Mutating an antibody Fv against ATP synthase F1 subunit epsilon

The target is ATP synthase F1 subunit epsilon from an unclassified Spiroplasma: MSIKLKIITPLEIFFDDDVEIVTVKTTEGYIGILEQHIPIVANLEIAQMFVKQHKKTYKLLISSGILYSTKKEVKILTDYIEYDDKAKDHLLQLAKDRHTKMTNF

The starting Fv, with its heavy chain (HC) and light chain (LC) each numbered sequentially: VH: EVQLVESGGGLVKPGGSLKLSCAASGFIVGHHWISWVRQTPEKRLEWVATIDNIGGDTYYPDSVKGRFTISRDNAKNSLYLQMSSLRSEDTAMYYCARLKTPFPPYLFMGYWGQGTSVTVSS VL: EIVLTQSPALMAASPGEKVTITCSVSLSIDDDELFWYQQKSETSPKPWIYGASKLNSGVPVRFSGSGSGTSYSLTISSMEAEDAATYYCQQTENFRWTFGGGTKLEIK

A model of the two together, with the target as the first chain:
Amino acid sequence: MSIKLKIITPLEIFFDDDVEIVTVKTTEGYIGILEQHIPIVANLEIAQMFVKQHKKTYKLLISSGILYSTKKEVKILTDYIEYDDKAKDHLLQLAKDRHTKMTNF
Amino acid sequence: EVQLVESGGGLVKPGGSLKLSCAASGFIVGHHWISWVRQTPEKRLEWVATIDNIGGDTYYPDSVKGRFTISRDNAKNSLYLQMSSLRSEDTAMYYCARLKTPFPPYLFMGYWGQGTSVTVSS
Amino acid sequence: EIVLTQSPALMAASPGEKVTITCSVSLSIDDDELFWYQQKSETSPKPWIYGASKLNSGVPVRFSGSGSGTSYSLTISSMEAEDAATYYCQQTENFRWTFGGGTKLEIK
Repeated sequence: MSIKLKIITPLEIFFDDDVEIVTVKTTEGYIGILEQHIPIVANLEIAQMFVKQHKKTYKLLISSGILYSTKKEVKILTDYIEYDDKAKDHLLQLAKDRHTKMTNF
Repeated sequence: EVQLVESGGGLVKPGGSLKLSCAASGFIVGHHWISWVRQTPEKRLEWVATIDNIGGDTYYPDSVKGRFTISRDNAKNSLYLQMSSLRSEDTAMYYCARLKTPFPPYLFMGYWGQGTSVTVSS
Repeated sequence: EIVLTQSPALMAASPGEKVTITCSVSLSIDDDELFWYQQKSETSPKPWIYGASKLNSGVPVRFSGSGSGTSYSLTISSMEAEDAATYYCQQTENFRWTFGGGTKLEIK
């Protein structure tokens, strides 16, 4: 009933735990990945992504990236990701701007 | 690898003040929630403060509220605990801890430093 | 305030024995807000079990956690010498982190 999610950025492993569902925006649209999902490789767009863990769904803002999945593991490689439980249209625009803001820290 | 290193502990008289520091490395500090937890000489663990990833929300137990302030400087990869009006019962080893994941539901302290000792004595 | 009461405060077990440590919570909590830490002398606590039953990375499979509501337990299926430590439970309801008083487990 769970799949391992590992989210990797250049500076850290952002997340490494079991989740129920990962929902991401690919260049072909949104997809949801669960345990026993057919393996897939996809390009990710700058968008909200969603992680269902412990019966709740959490919203994150992600820049572009690459998703690899197997039956038991989802691995995401991305330049920028941030937890955003208050996601709105303006926050999606800020995610695009925040790709450049990573250099200001 | 995630590392947290506390400093700034020492001996202080009741009513005094002390500022603890936590130097973080191996992760982006601004993505993660950080807590301070203390362990008394009787080996009891007591939570003293938590700050969210951007410093928007802070949380304290009643025993330290109004006397302790948690803060962060994400540019310096540092967390702080400003303690004032210190009492003998504040004597403890103080740990800086990072939550396991950058978001709820698990508010689990997944990474701990080695601690810094604070003694409040006349 | 939610109070966690651990039982027993002190126990010893022979190698190979099954060990059960309990954590009683004064008000019912979601099991996803119950955690366990292991601490050996002169070291900081180590994250051990989260969400009542999920083993943290590196924790031997002889450990398990269970429970719901007001009653939780940590179980070692077969005691080993390296398991001698103090175990603390913790709850996090409503952004309040509260620890139990600890259970010191010794090897016979």

All structures and binding outcomes here are computed predictions, not measurements.

The first mutant is LC Y50M, and predicted binding goes down sharply. In the starting design, which is our template, this framework tyrosine lies against target D17 and hydrogen-bonds to it. Methionine has neither the ring nor a hydroxyl to offer a carboxylate, which may explain the loss. The mutant cannot be placed reliably on the target, so its new contacts are unknown.

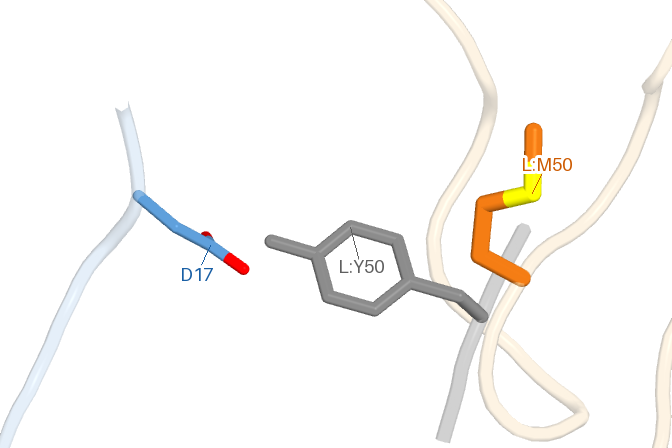
LC Y50M beside target D17, with the old side chain in gray, the new one in orange and target residues in blue. Only one of the repeated predictions is pictured each time, with dashes for its possible hydrogen bonds; the text follows the consensus of the predictions, so the two can differ.

Versus the template, HC T101V + F103Y is predicted to bind far worse. Both positions are in CDR-H3. HC T101 touches target F15, while HC F103 sits in a largely hydrophobic patch formed by target F15, V51, Y58, L60 and Y83. The pair removes one hydroxyl and adds another where it may be awkward to bury. With no trustworthy model of the complex, we cannot divide the blame.

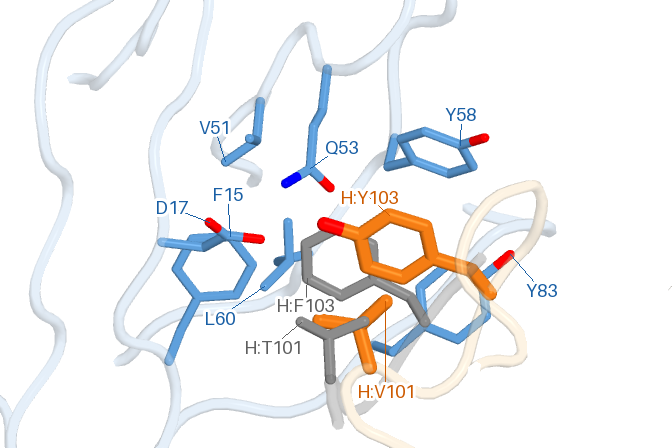
HC T101V + F103Y laid onto the template's pose, near target F15, V51, Y58, L60 and Y83.

Relative to the template, LC D32N + F95Y seems to favor complex formation in the predictions. LC D32, in CDR-L1, touches target H54 and hydrogen-bonds to it; the asparagine keeps the contact but lacks the bond in this model. LC position 95, in CDR-L3, has no consistent contact as either residue. Removing a negative charge could help against a target with several acidic residues nearby, but the contacts do not explain the gain and neither mutation is tested alone. Both enter the template.

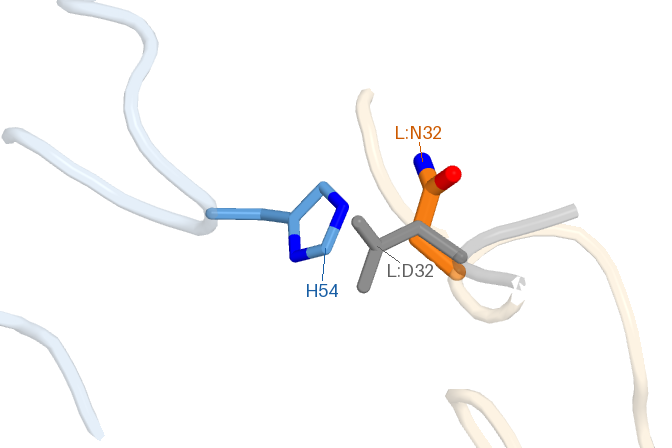
LC D32N beside target H54.

When introduced into this binder, HC F27Y + LC Y50F is predicted to impair binding. HC F27, in CDR-H1, rests against target E12, which the tyrosine only grazes. LC F50 cannot hydrogen-bond to target D17 and hardly reaches it. Elsewhere, HC Y106 picks up a contact with target H54, but LC D30 loses its hydrogen bond to that histidine and HC H32 stops packing against target E12. Both mutated sites loosen, so either could be responsible.

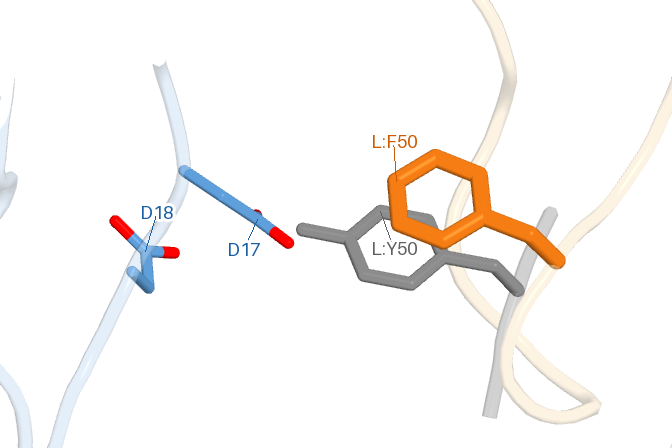
LC Y50F near target D17 and D18.

The HC F27N + P105H variant is predicted to reduce affinity greatly. Asparagine removes the aromatic ring that lies against target E12, and histidine puts a larger, polar ring where HC P105 fits against target Q53, H54 and Y58. Lost packing and crowding are both plausible, but no reliable binding geometry emerges to distinguish them.

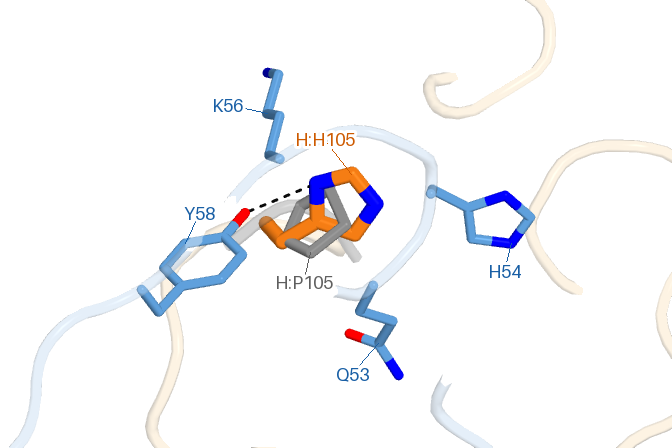
HC P105H near target Q53, H54, K56 and Y58.

With HC P104W, predicted binding again goes down sharply, and the complex cannot be modelled with confidence. The template's proline nestles against target Y58 and Y83. Tryptophan may look like a good partner for two tyrosines, but it needs much more room and gives up proline's restraint on the backbone. Either effect could dislodge the tip of CDR-H3.

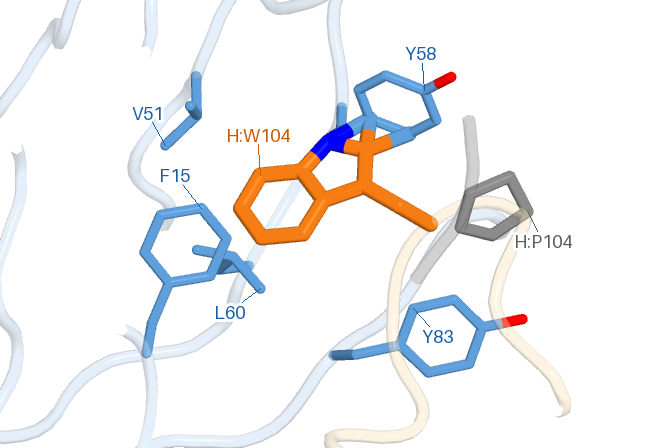
HC P104W near target F15, V51, Y58, L60 and Y83.

Versus the template, HC I34T is predicted to bind better. Neither residue at this CDR-H1 position makes a lasting contact with the target. The one new contact is elsewhere, between HC I54 in CDR-H2 and target D84. The smaller, more polar side chain may let the neighboring loops settle differently, which would be an indirect route to a better fit. HC T34 joins the template.

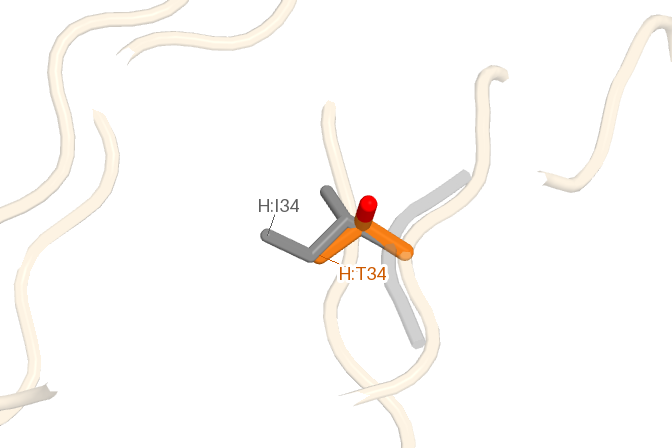
HC I34T, with no target residue close enough to be drawn.

HC F103Y, now on its own, is predicted to disfavor complex formation relative to the template. The tyrosine still touches target F15, Y58 and Y83 and gains a hydrogen bond to target Q53, but it loses target V51 and L60. The hydroxyl probably draws the ring away from the aliphatic part of the patch. Notice that an extra hydrogen bond need not pay for a poorer hydrophobic fit.

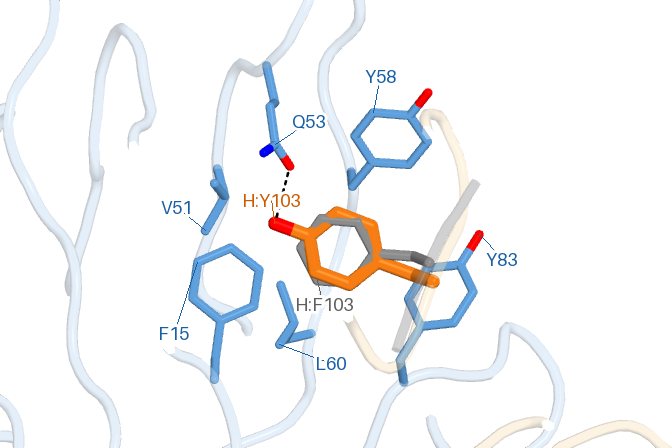
HC F103Y among target F15, V51, Q53, Y58, L60 and Y83.

Introducing HC Y106H impairs predicted binding. The tyrosine lies against target Q53, whereas the histidine touches target H54 instead, and HC I54 loses its contact with target D84. The larger ring may simply give the glutamine a better surface to rest on.

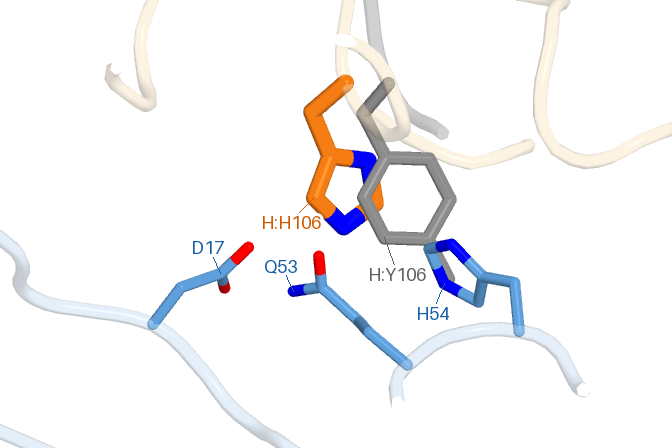
HC Y106H near target D17, Q53 and H54.

The LC N32T variant is expected to lower affinity. In the current template, LC N32 both touches target H54 and hydrogen-bonds to it, while threonine keeps only the touch. A short, branched side chain may present its polar group less well than asparagine does. The bond is unlikely to be the whole explanation, since the earlier aspartate made one too and asparagine does not make it in every model.

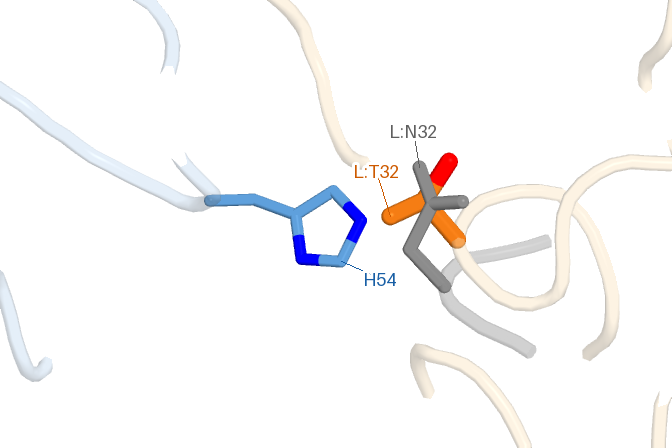
LC N32T beside target H54.

With HC P105A, predicted binding goes up. Alanine keeps the proline's contacts with target Q53 and Y58, gives up the one with target H54, and adds a backbone hydrogen bond to target Y58. Proline has no backbone NH and restricts the chain's shape, so replacing it plausibly allows this bond to form. Unlike the histidine tried in an earlier pair, alanine adds no bulk. HC A105 is carried into the template.

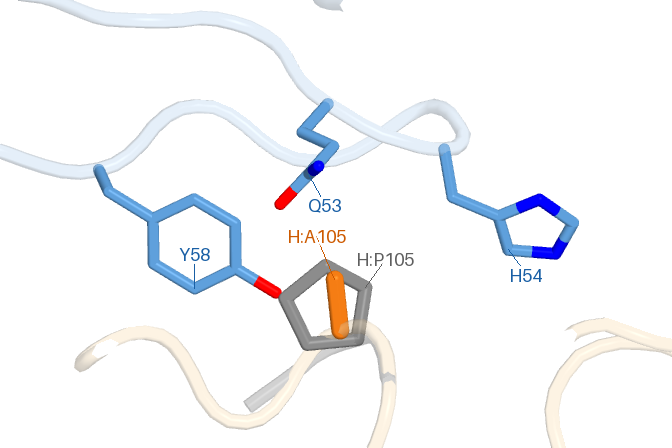
HC P105A near target Q53, H54 and Y58.

Versus the template, LC N32R + Y50F is predicted to bind far worse. Arginine touches target H54, as the asparagine does, while LC F50 once more loses the hydrogen bond and most of the contact with target D17. HC H32 also comes away from target F14. A new hydrogen bond from HC N53 to the backbone of target Y83 and a contact between HC F103 and target Q53 do not compensate. Every mutant lacking the LC Y50 hydroxyl has fared badly, which suggests it matters, although the long, charged arginine may share the blame here.

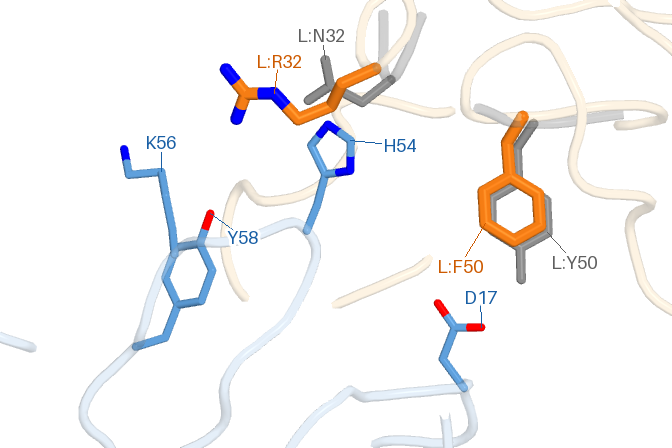
LC N32R + Y50F near target D17, H54, K56 and Y58.

Relative to the template, HC H32L seems to leave predicted complex formation about the same. The histidine hydrogen-bonds to target E12 and touches target F14, and leucine holds neither contact. Its neighbor HC H31 gains packing against target E12, which may make up the difference. A hydrogen bond seen in a model can thus be dispensable. The template keeps the histidine.

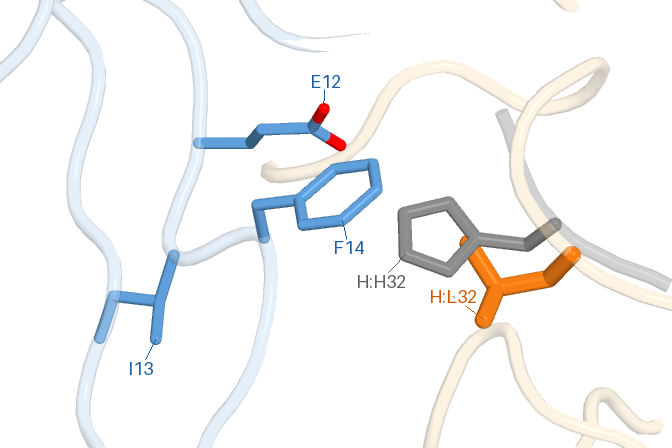
HC H32L near target E12, I13 and F14.

When introduced into this binder, HC M109L has little effect on predicted binding. This CDR-H3 position makes no persistent target contact with either side chain, and the two are similar in size and hydrophobicity. HC H32 loses its contact with target F14 at no evident cost. The template is unchanged.

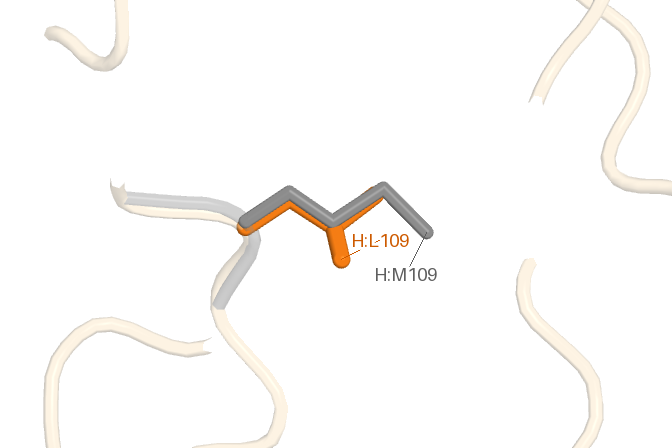
HC M109L, with no target residue near enough to be shown.

The HC K100N variant is predicted to reduce affinity. The lysine lies against target D17, which the shorter, neutral asparagine scarcely reaches. Lysine's length and positive charge probably suit this acidic spot, even though the model shows packing rather than a salt bridge. HC H32 again loses target F14, but the two preceding mutants tolerate that loss, making D17 the likelier explanation.

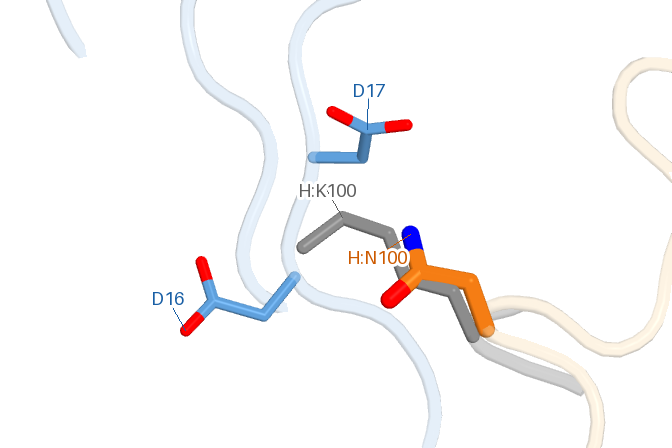
HC K100N near target D16 and D17.

With HC F103V, predicted binding stays roughly where it is. Valine keeps target Y58, L60 and Y83 but no longer reaches target F15 or V51. Two hydrogen bonds appear elsewhere, from HC N53 to the backbone of target Y83 and between LC D30 and target H54, and they may offset the lost packing. Set beside the tyrosine result, this suggests that staying nonpolar matters more here than being aromatic. The template keeps HC F103.

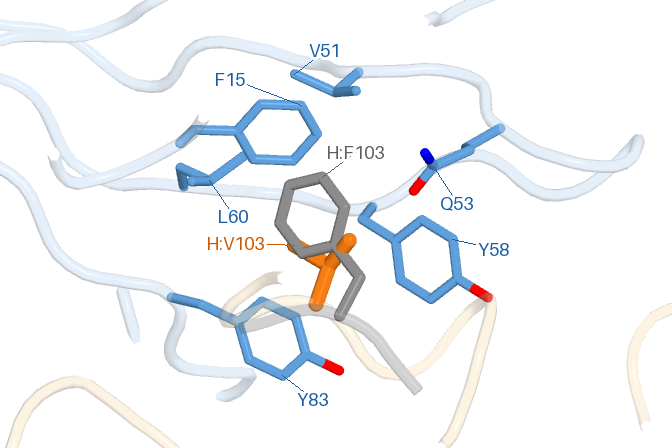
HC F103V among target F15, V51, Q53, Y58, L60 and Y83.

The best design overall carries HC I34T + P105A and LC D32N + F95Y. It has a confidently modelled interface and is predicted to bind far better than the starting Fv.

Its sequence is: VH: EVQLVESGGGLVKPGGSLKLSCAASGFIVGHHWTSWVRQTPEKRLEWVATIDNIGGDTYYPDSVKGRFTISRDNAKNSLYLQMSSLRSEDTAMYYCARLKTPFPAYLFMGYWGQGTSVTVSS VL: EIVLTQSPALMAASPGEKVTITCSVSLSIDDNELFWYQQKSETSPKPWIYGASKLNSGVPVRFSGSGSGTSYSLTISSMEAEDAATYYCQQTENYRWTFGGGTKLEIK

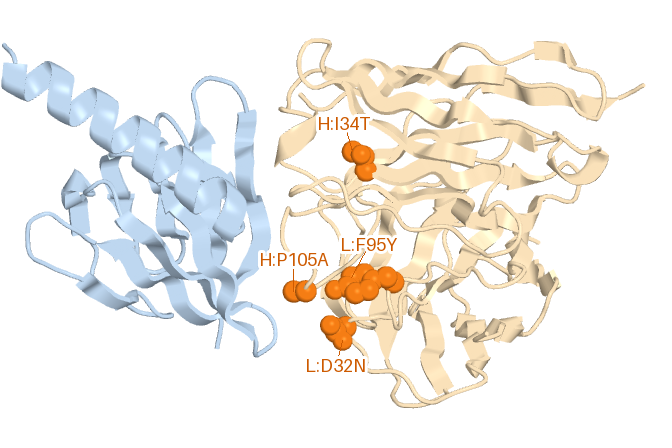
The whole final complex, with the target in pale blue, the binder in pale orange and the side chains that differ from the start as orange spheres.

The predictions favor a binder whose CDR-H3 covers the target patch of F15, V51, Y58, L60 and Y83. That calls for a nonpolar side chain at HC 103, either phenylalanine or valine, a compact proline at HC 104, and a small residue at HC 105 whose backbone can hydrogen-bond to target Y58. Tyrosine is preferred to histidine at HC 106, against target Q53. Target D17 appears to want both the hydroxyl-bearing ring of LC Y50 and the long, positive side chain of HC K100, while asparagine at LC 32 is the best-supported partner for target H54.

In CDR-H1, HC F27, I28, H31 and H32 meet target E12. HC H32 can be replaced, whereas HC F27 is worth keeping, though it is only ever changed in pairs. Away from the interface, the predictions favor threonine at HC 34. They argue against adding a hydroxyl at HC 103, crowding HC 104 and probably HC 105, or weakening either of those two partners of target D17.